A nanobody against an AraC-type arabinose-binding/dimerisation domain

The nanobody covers a surface of strands and loops on an AraC-type arabinose-binding/dimerisation domain-containing protein from Bacillota. One part of this surface is a tyrosine-rich stretch, mostly strand. The other brings together polar and acidic side chains with a loop that also carries a phenylalanine and a proline.

Target sequence, possibly a single domain of the protein: MVEQIFKLTGGNDKVVEKVILDENLHYMHVIINQSDGFPEHFTNAVVYMTVVRGIVSLKLSDQDYYAYPAGTVLKIPINTKMVLNNFNPETLELILIKAPPPAELPE

Starting nanobody: DVQLVESGGGLVQAGGSLRLSCAASGFTLNDYYMYWGRQAPGKGREWVSGINPGTGKTAYAKSVKGRFTISRDNAKNTLYLQMNNLKPEDTALYYCARLSGGPGARFYWGQGTQVTVSS

Residues are numbered sequentially along each chain, without an antibody numbering scheme. All structures and binding effects here, however plausible, are computed and have not been measured.

At the start, the nanobody's third complementarity-determining loop (CDR3) lies along target Tyr65 to Ala67. CDR1, CDR2 and nearby framework residues cover target Phe87 to Glu90, Gln34 to Asp36, and Ile55. Every swap is in the nanobody, and each trial is compared with the baseline, the best design up to that point.

1. With p.Ala59Gln in CDR2 and p.Ala105Glu in CDR3, the nanobody is predicted to bind far worse. In the baseline, Ala59 nestles against target Gln34, Asn88 and Pro89, while Ala105 forms a backbone-to-backbone hydrogen bond with target Ala67. The variant cannot be placed reliably on the target, so its contacts are unknown. Glutamine may crowd a site suited to a methyl group, or glutamate may bring a charge beside nonpolar atoms. Neither swap is kept.

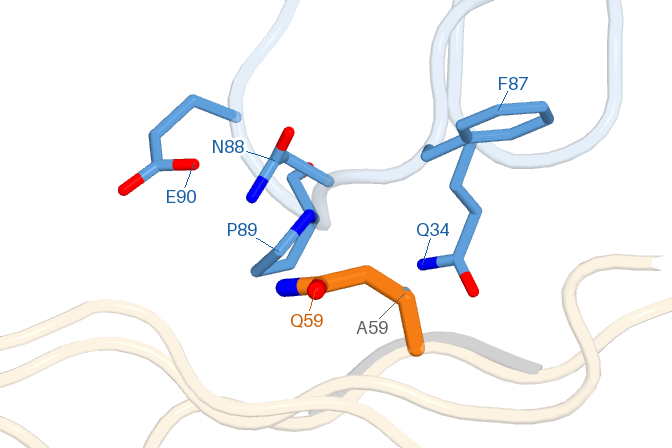
The p.Ala59Gln swap is overlaid on the baseline pose near target Gln34, Asn88 and Pro89, with the old side chain gray, the new one orange and target residues blue. The close-ups each come from a single predicted structure, whose polar contacts are dashed; some don't hold up in repeat predictions, and the text doesn't count them.

2. The CDR3 pair p.Pro103Ser and p.Arg106Pro is also predicted to bind much worse. Baseline Pro103 only grazes target Ala67 to Pro69 and Thr72, whereas Arg106 rests on target Tyr66. No dependable pose emerges for the variant. Because proline restricts the backbone, removing one and adding another could reshape the loop, besides taking away the arginine contact. The starting design remains the baseline.

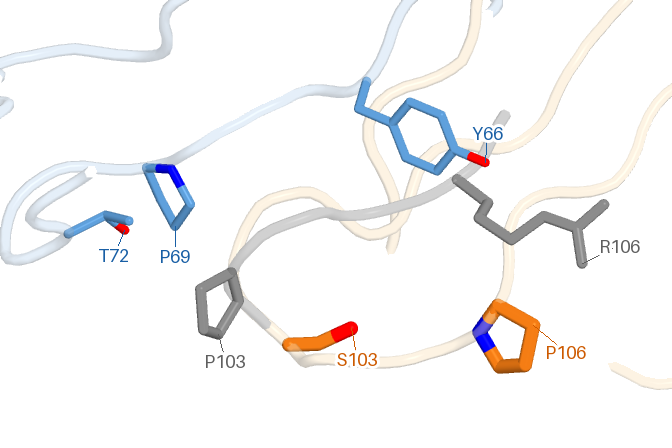
The p.Pro103Ser and p.Arg106Pro swaps are overlaid on the baseline pose beside target Tyr66, Pro69 and Thr72.

3. The single CDR3 swap p.Gly104Pro is predicted to bind better. Gly104 shared a backbone hydrogen bond with target Ala67. Proline instead lays its ring against target Tyr66 and Tyr68, and the nanobody's Ala105 gains packing against target Ala67. Proline rings pair well with aromatic side chains, and a stiffer loop loses less freedom on binding, so either effect may outweigh the lost bond. Pro104 enters the baseline.

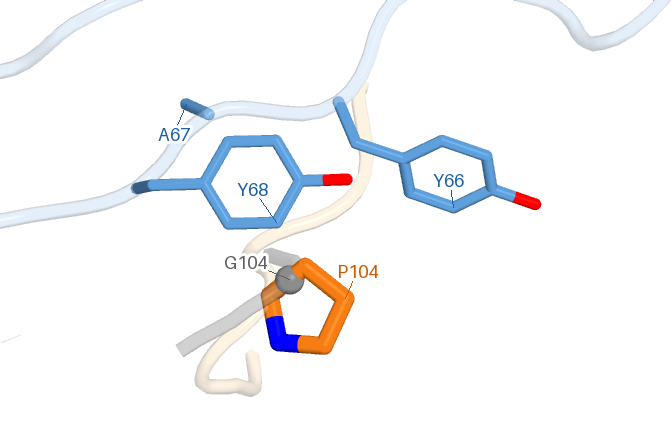
The p.Gly104Pro swap is shown with target Tyr66, Ala67 and Tyr68.

4. Combining p.Tyr33Met in CDR1 with p.Lys57Trp in CDR2 makes predicted binding far worse. Baseline Tyr33 reaches across target Ile55 and the Asn88 to Glu90 loop, hydrogen bonding to Glu90, and Lys57 leans on target Pro89. Methionine has neither the ring nor the hydroxyl of tyrosine, and tryptophan is much broader than lysine. With no trustworthy model of the variant complex, either swap could be responsible, and both are dropped.

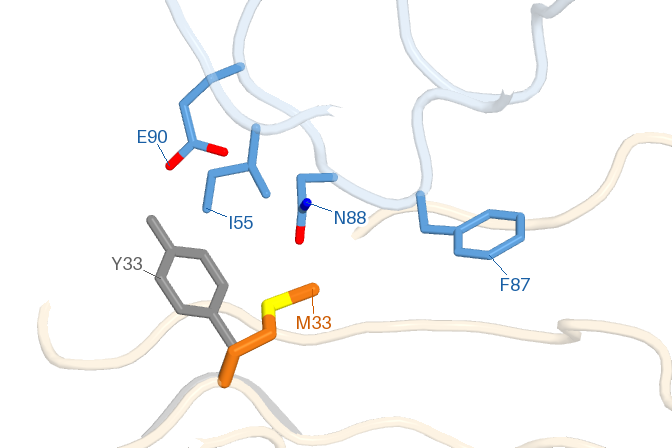
The p.Tyr33Met swap is overlaid on the baseline pose among target Ile55, Phe87, Asn88 and Glu90.

5. With p.Asn52Asp in CDR2, the design is predicted to bind better. Asn52 touched target Pro89 and hydrogen bonded to target Glu90. Aspartate keeps the proline contact but loses the bond and puts a negative charge near Glu90. Such an arrangement is normally unfavorable, so the contacts do not explain the gain. Asp52 is carried forward with Pro104.

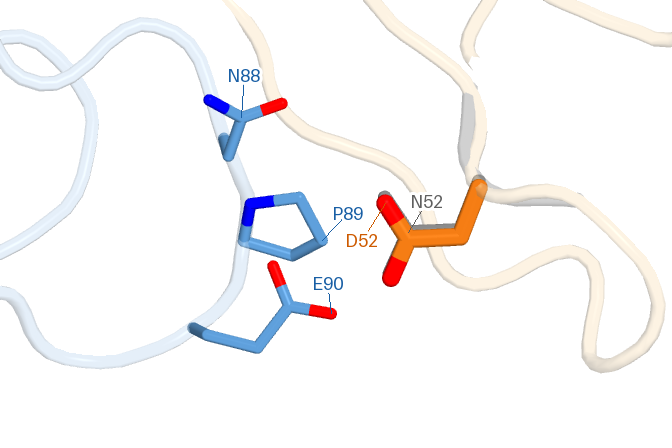
The p.Asn52Asp swap is shown beside target Asn88, Pro89 and Glu90.

6. The CDR3 variant p.Ala105Val is predicted to bind far worse. Baseline Ala105 both packs against target Ala67 and hydrogen bonds to its backbone, but the valine variant finds no convincing position on the target. Valine branches at its beta carbon, right beside the main chain, which may hinder the close approach of the two backbones. Alanine stays.

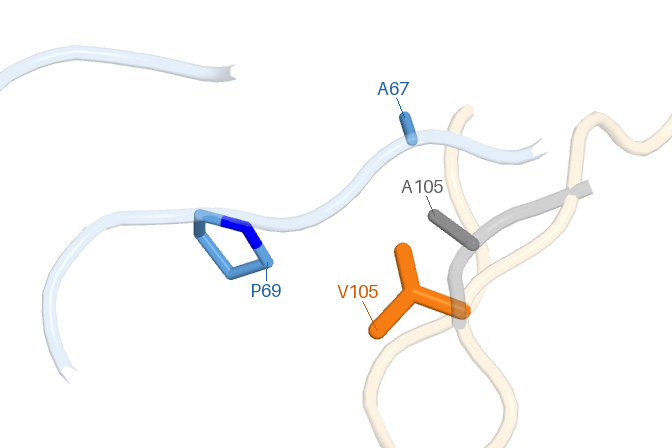
The p.Ala105Val swap is shown with target Ala67 and Pro69.

7. When p.Asp52Phe in CDR2 accompanies p.Pro104Tyr in CDR3, predicted binding is much worse. The baseline holds Asp52 against target Pro89, near Glu90, and Pro104 against target Tyr66 and Tyr68. The variant's placement is too uncertain to assign contacts. Either aromatic ring might fit poorly, and tyrosine also gives up the backbone restraint of proline. The baseline is unchanged.

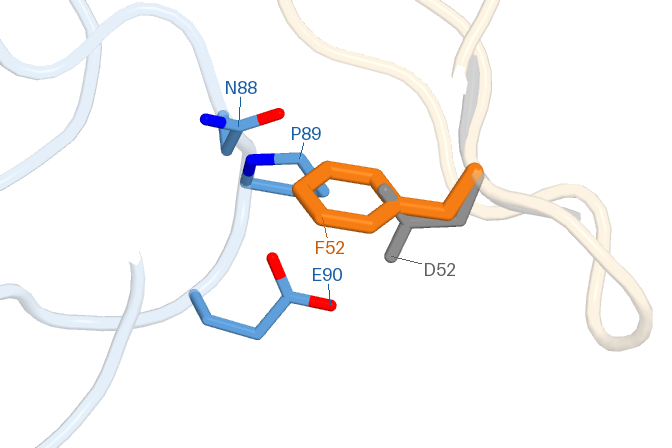
The p.Asp52Phe swap is overlaid on the baseline pose near target Asn88, Pro89 and Glu90.

8. Together, p.Asp52Ser in CDR2 and p.Ala105Met in CDR3 give a design predicted to bind better. Ser52 gives up the contact with target Pro89 but replaces the like-charge pairing at Glu90 with a hydrogen bond. Nearby, nanobody Tyr33 regains its contact with target Asn88 and its bond to Glu90, and also packs against that glutamate. Met105 preserves the backbone bond and packing at target Ala67, while its unbranched side chain extends to Pro69. Both charge relief and added packing are plausible benefits, and this trial cannot separate them. Both swaps join the baseline.

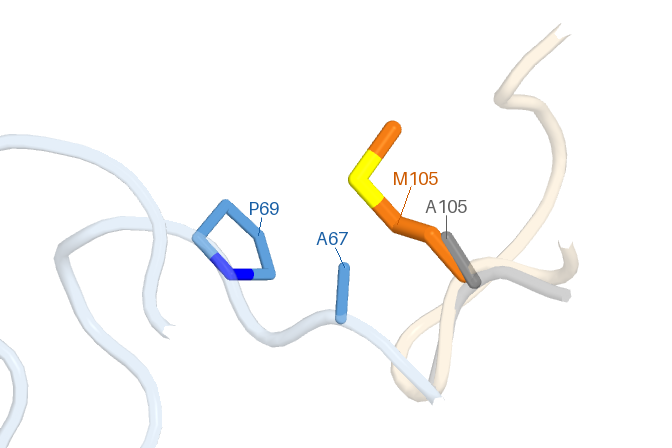
The p.Ala105Met swap is shown with target Ala67 and Pro69.

9. After p.Phe107Asn in CDR3, the nanobody is predicted to bind far worse. The baseline's Phe107 ring lies across target Tyr65, Tyr66 and Ala67. The variant yields no reliable complex, perhaps because a small polar amide is a poor cover for this largely hydrophobic patch. Phe107 is retained.

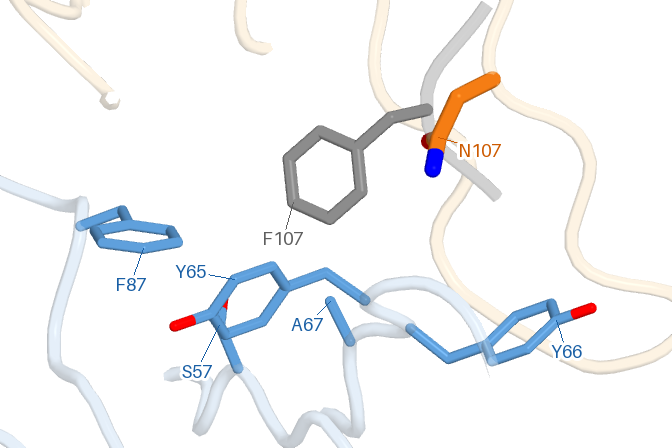
The p.Phe107Asn swap is overlaid on the baseline pose by target Tyr65, Tyr66 and Ala67.

10. Predicted binding is much worse with p.Thr58Lys in CDR2 and p.Met105Trp in CDR3. Thr58 has a backbone hydrogen bond with target Gln34, whereas Lys58 only brushes Gln34 and Pro89. Trp105 keeps the backbone bond to target Ala67 and the packing against Ala67 and Pro69. The cost could come from the lost bond or from the bulk of tryptophan, and neither swap is adopted.

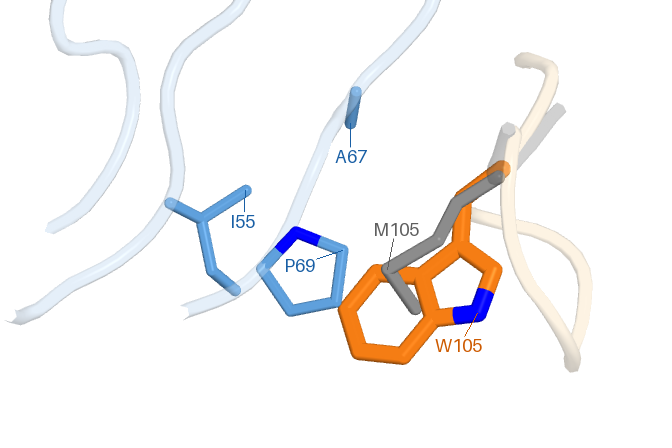
The p.Met105Trp swap is shown among target Ile55, Ala67 and Pro69.

11. A variant carrying p.Tyr35Leu in CDR1 and p.Ser52Tyr in CDR2 is predicted to bind far worse. Tyr35 sits against target Phe87 and Asn88 and hydrogen bonds to the latter, but leucine scarcely reaches Phe87. Tyr52 keeps the bond to target Glu90 and adds contact with Pro89. Meanwhile, nanobody Tyr33 trades its packing at target Ile55 and Asn88 and its Glu90 bond for contact with Pro89. Framework Trp47 gains packing at target Gln34 and a backbone hydrogen bond with Ser35. These gains apparently cannot offset the disrupted CDR1 contacts, though either swap may contribute. The baseline stands.

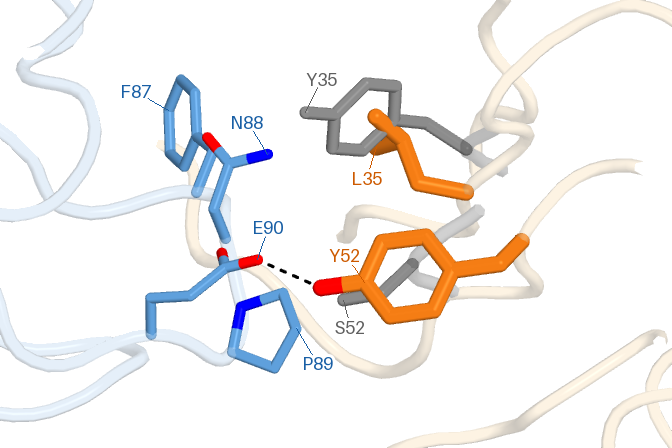
The p.Ser52Tyr and p.Tyr35Leu swaps are shown along target Phe87, Asn88, Pro89 and Glu90.

12. The CDR3 swap p.Met105Gly leaves predicted binding about the same. Glycine maintains the backbone bond with target Ala67 but loses the packing against Ala67 and Pro69, and nanobody Arg106 loses its hydrogen bond to target Tyr66. This suggests that the methionine side chain is dispensable, or that glycine's flexibility compensates for its absence. The baseline keeps Met105.

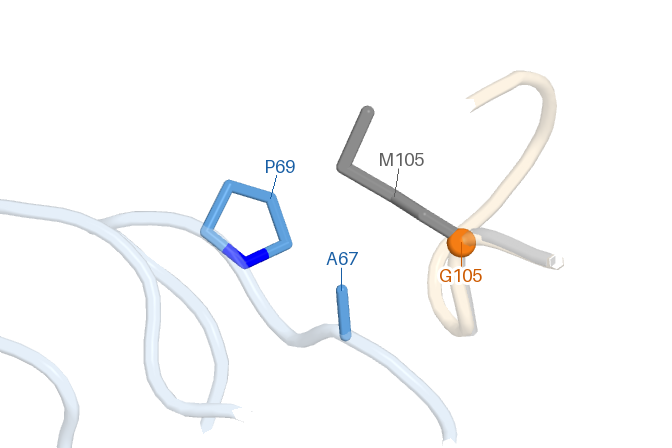
The p.Met105Gly swap is shown beside target Ala67 and Pro69.

13. With p.Arg106Ser and p.Phe107Leu in CDR3, the design is predicted to bind about as well as the baseline. Ser106 still touches target Tyr66, without arginine's hydrogen bond. Leu107 makes no lasting contact with the target, where phenylalanine covered Tyr65 to Ala67. Lost ring contacts alone therefore seem insufficient to explain trial 9. Position 107 may chiefly need hydrophobic character, perhaps to support the loop, although leucine is tested only alongside Ser106. Neither swap is kept.

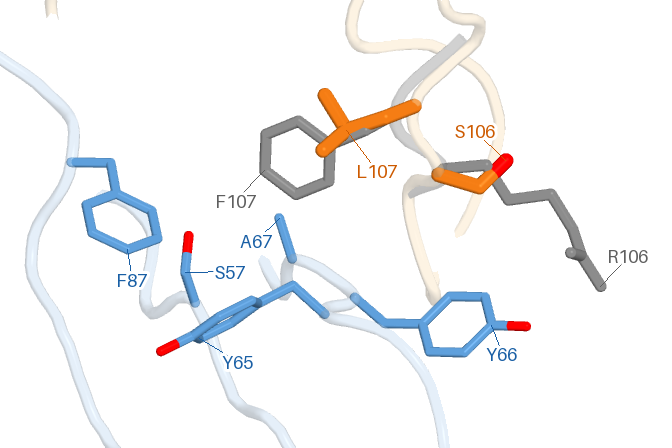
The p.Phe107Leu and p.Arg106Ser swaps are shown near target Tyr65, Tyr66 and Ala67.

14. Predicted binding is essentially unchanged by p.Arg106Lys in CDR3. Lysine retains the positive charge and rests on target Tyr66, but does not hydrogen bond to it. As in the previous two trials, that bond appears to count for little. Arg106 stays.

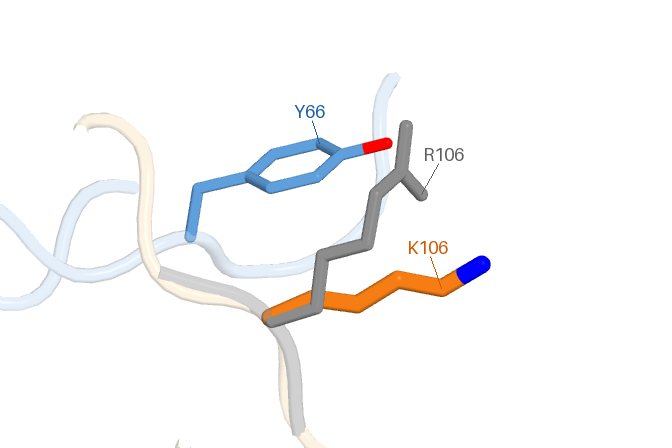
The p.Arg106Lys swap is shown with target Tyr66.

15. Pairing p.Tyr35Trp in CDR1 with p.Leu99Pro in CDR3 gives a nanobody predicted to bind far worse. Trp35 only skims target Ser57, Phe87 and Asn88, without tyrosine's close packing or its bond to Asn88. Pro99 loses leucine's contact with target Ala67, and framework Lys62 loses its backbone hydrogen bond with target Ser35. Both replacements of Tyr35 accompany large setbacks, which hints at a specific fit, but neither is tested alone. Both swaps are discarded.

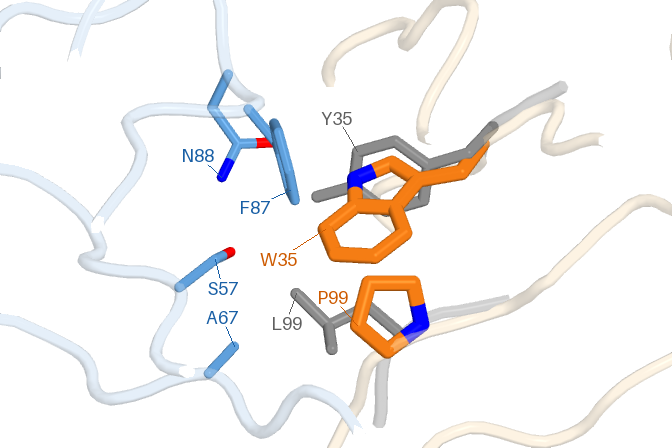
The p.Tyr35Trp and p.Leu99Pro swaps are shown with target Ser57, Ala67, Phe87 and Asn88.

16. On its own, p.Met105Trp in CDR3 is predicted to bind much worse. Like methionine, tryptophan bonds to the backbone of target Ala67 and touches Ala67 and Pro69. Elsewhere, hydrogen bonds disappear between nanobody Lys62 and target Ser35, and between nanobody Arg106 and target Tyr66. The large ring may fit only by shifting the whole nanobody. This swap could thus account for trial 10 without any effect from Lys58, and it is not kept.

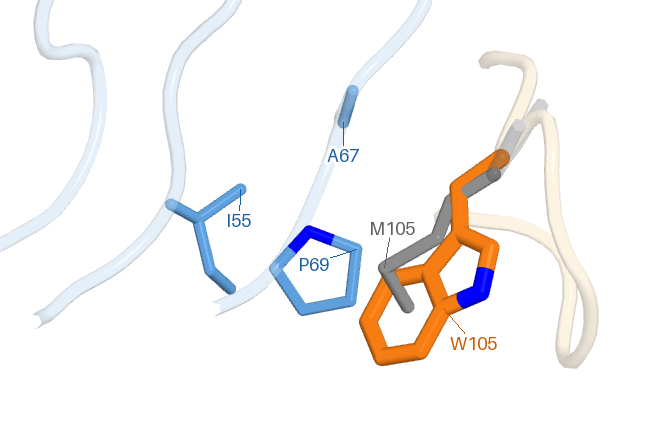
The p.Met105Trp swap is shown next to target Ile55, Ala67 and Pro69.

17. With p.Met105Val in CDR3, predicted binding is far worse. Valine holds the backbone bond and packing at target Ala67 but falls short of Pro69, and the nanobody's Lys62 and Arg106 again lose their hydrogen bonds. Glycine also lacks the Pro69 contact and the Arg106 bond, yet is tolerated. The likelier cause, consistent with trial 6, is branching near the backbone that disturbs how the nanobody sits. Met105 remains.

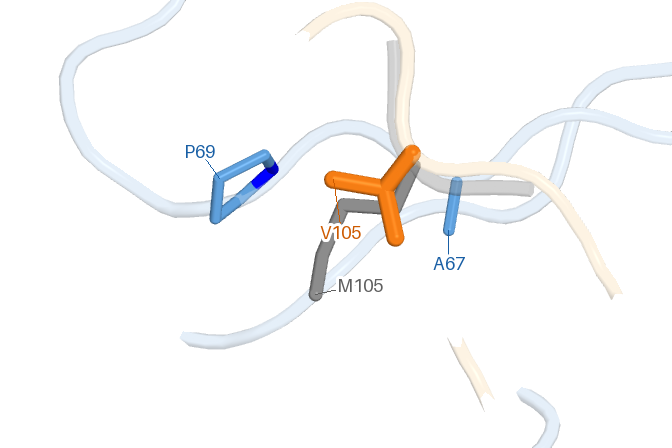
The p.Met105Val swap is shown with target Ala67 and Pro69.

The best design overall is that of trial 8. It differs from the start by p.Asn52Ser, p.Gly104Pro and p.Ala105Met, and is predicted to bind far better, with a confidently modelled interface.

Final nanobody: DVQLVESGGGLVQAGGSLRLSCAASGFTLNDYYMYWGRQAPGKGREWVSGISPGTGKTAYAKSVKGRFTISRDNAKNTLYLQMNNLKPEDTALYYCARLSGGPPMRFYWGQGTQVTVSS

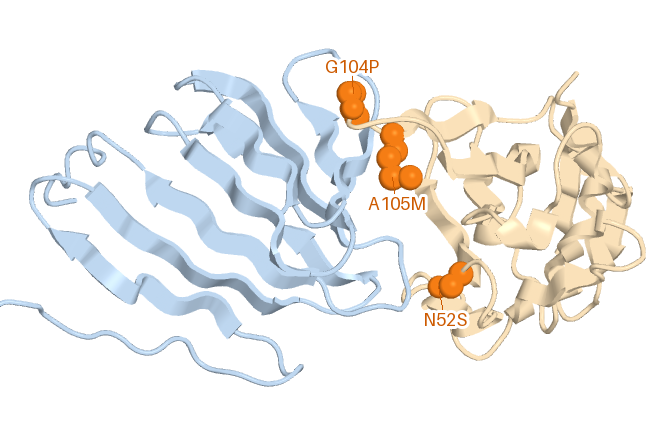
The whole final complex is shown with the target pale blue, the nanobody pale orange and the side chains that differ from the start as orange spheres.

Along the target's tyrosine-rich strand, the predictions favor a CDR3 with proline at 104 against target Tyr66 and Tyr68, and a backbone hydrogen bond from 105 to target Ala67. Position 105 accepts a small or flexible, unbranched residue (glycine, alanine or methionine), while valine and tryptophan are best avoided. Position 107 appears to need a hydrophobic side chain, and asparagine there is strongly disfavored. Position 106 is more permissive, taking arginine, lysine or, alongside Leu107, serine.

At the target's Phe87 to Glu90 loop, the favored design uses Tyr33 and Tyr35 for both packing and hydrogen bonding, with a small polar residue at 52. Its Trp47, Lys57, Thr58, Ala59, Tyr60 and Lys62 complete the cover of that loop and of target Gln34 to Asp36, including a salt bridge from Lys62 to Asp36. Aromatic rings at 52, larger residues at 57 or 59, proline at 99 or 106, glutamate at 105 and replacements of Tyr33 or Tyr35 all occur in variants predicted to bind far worse. They call for caution, though each is tested only with a second swap.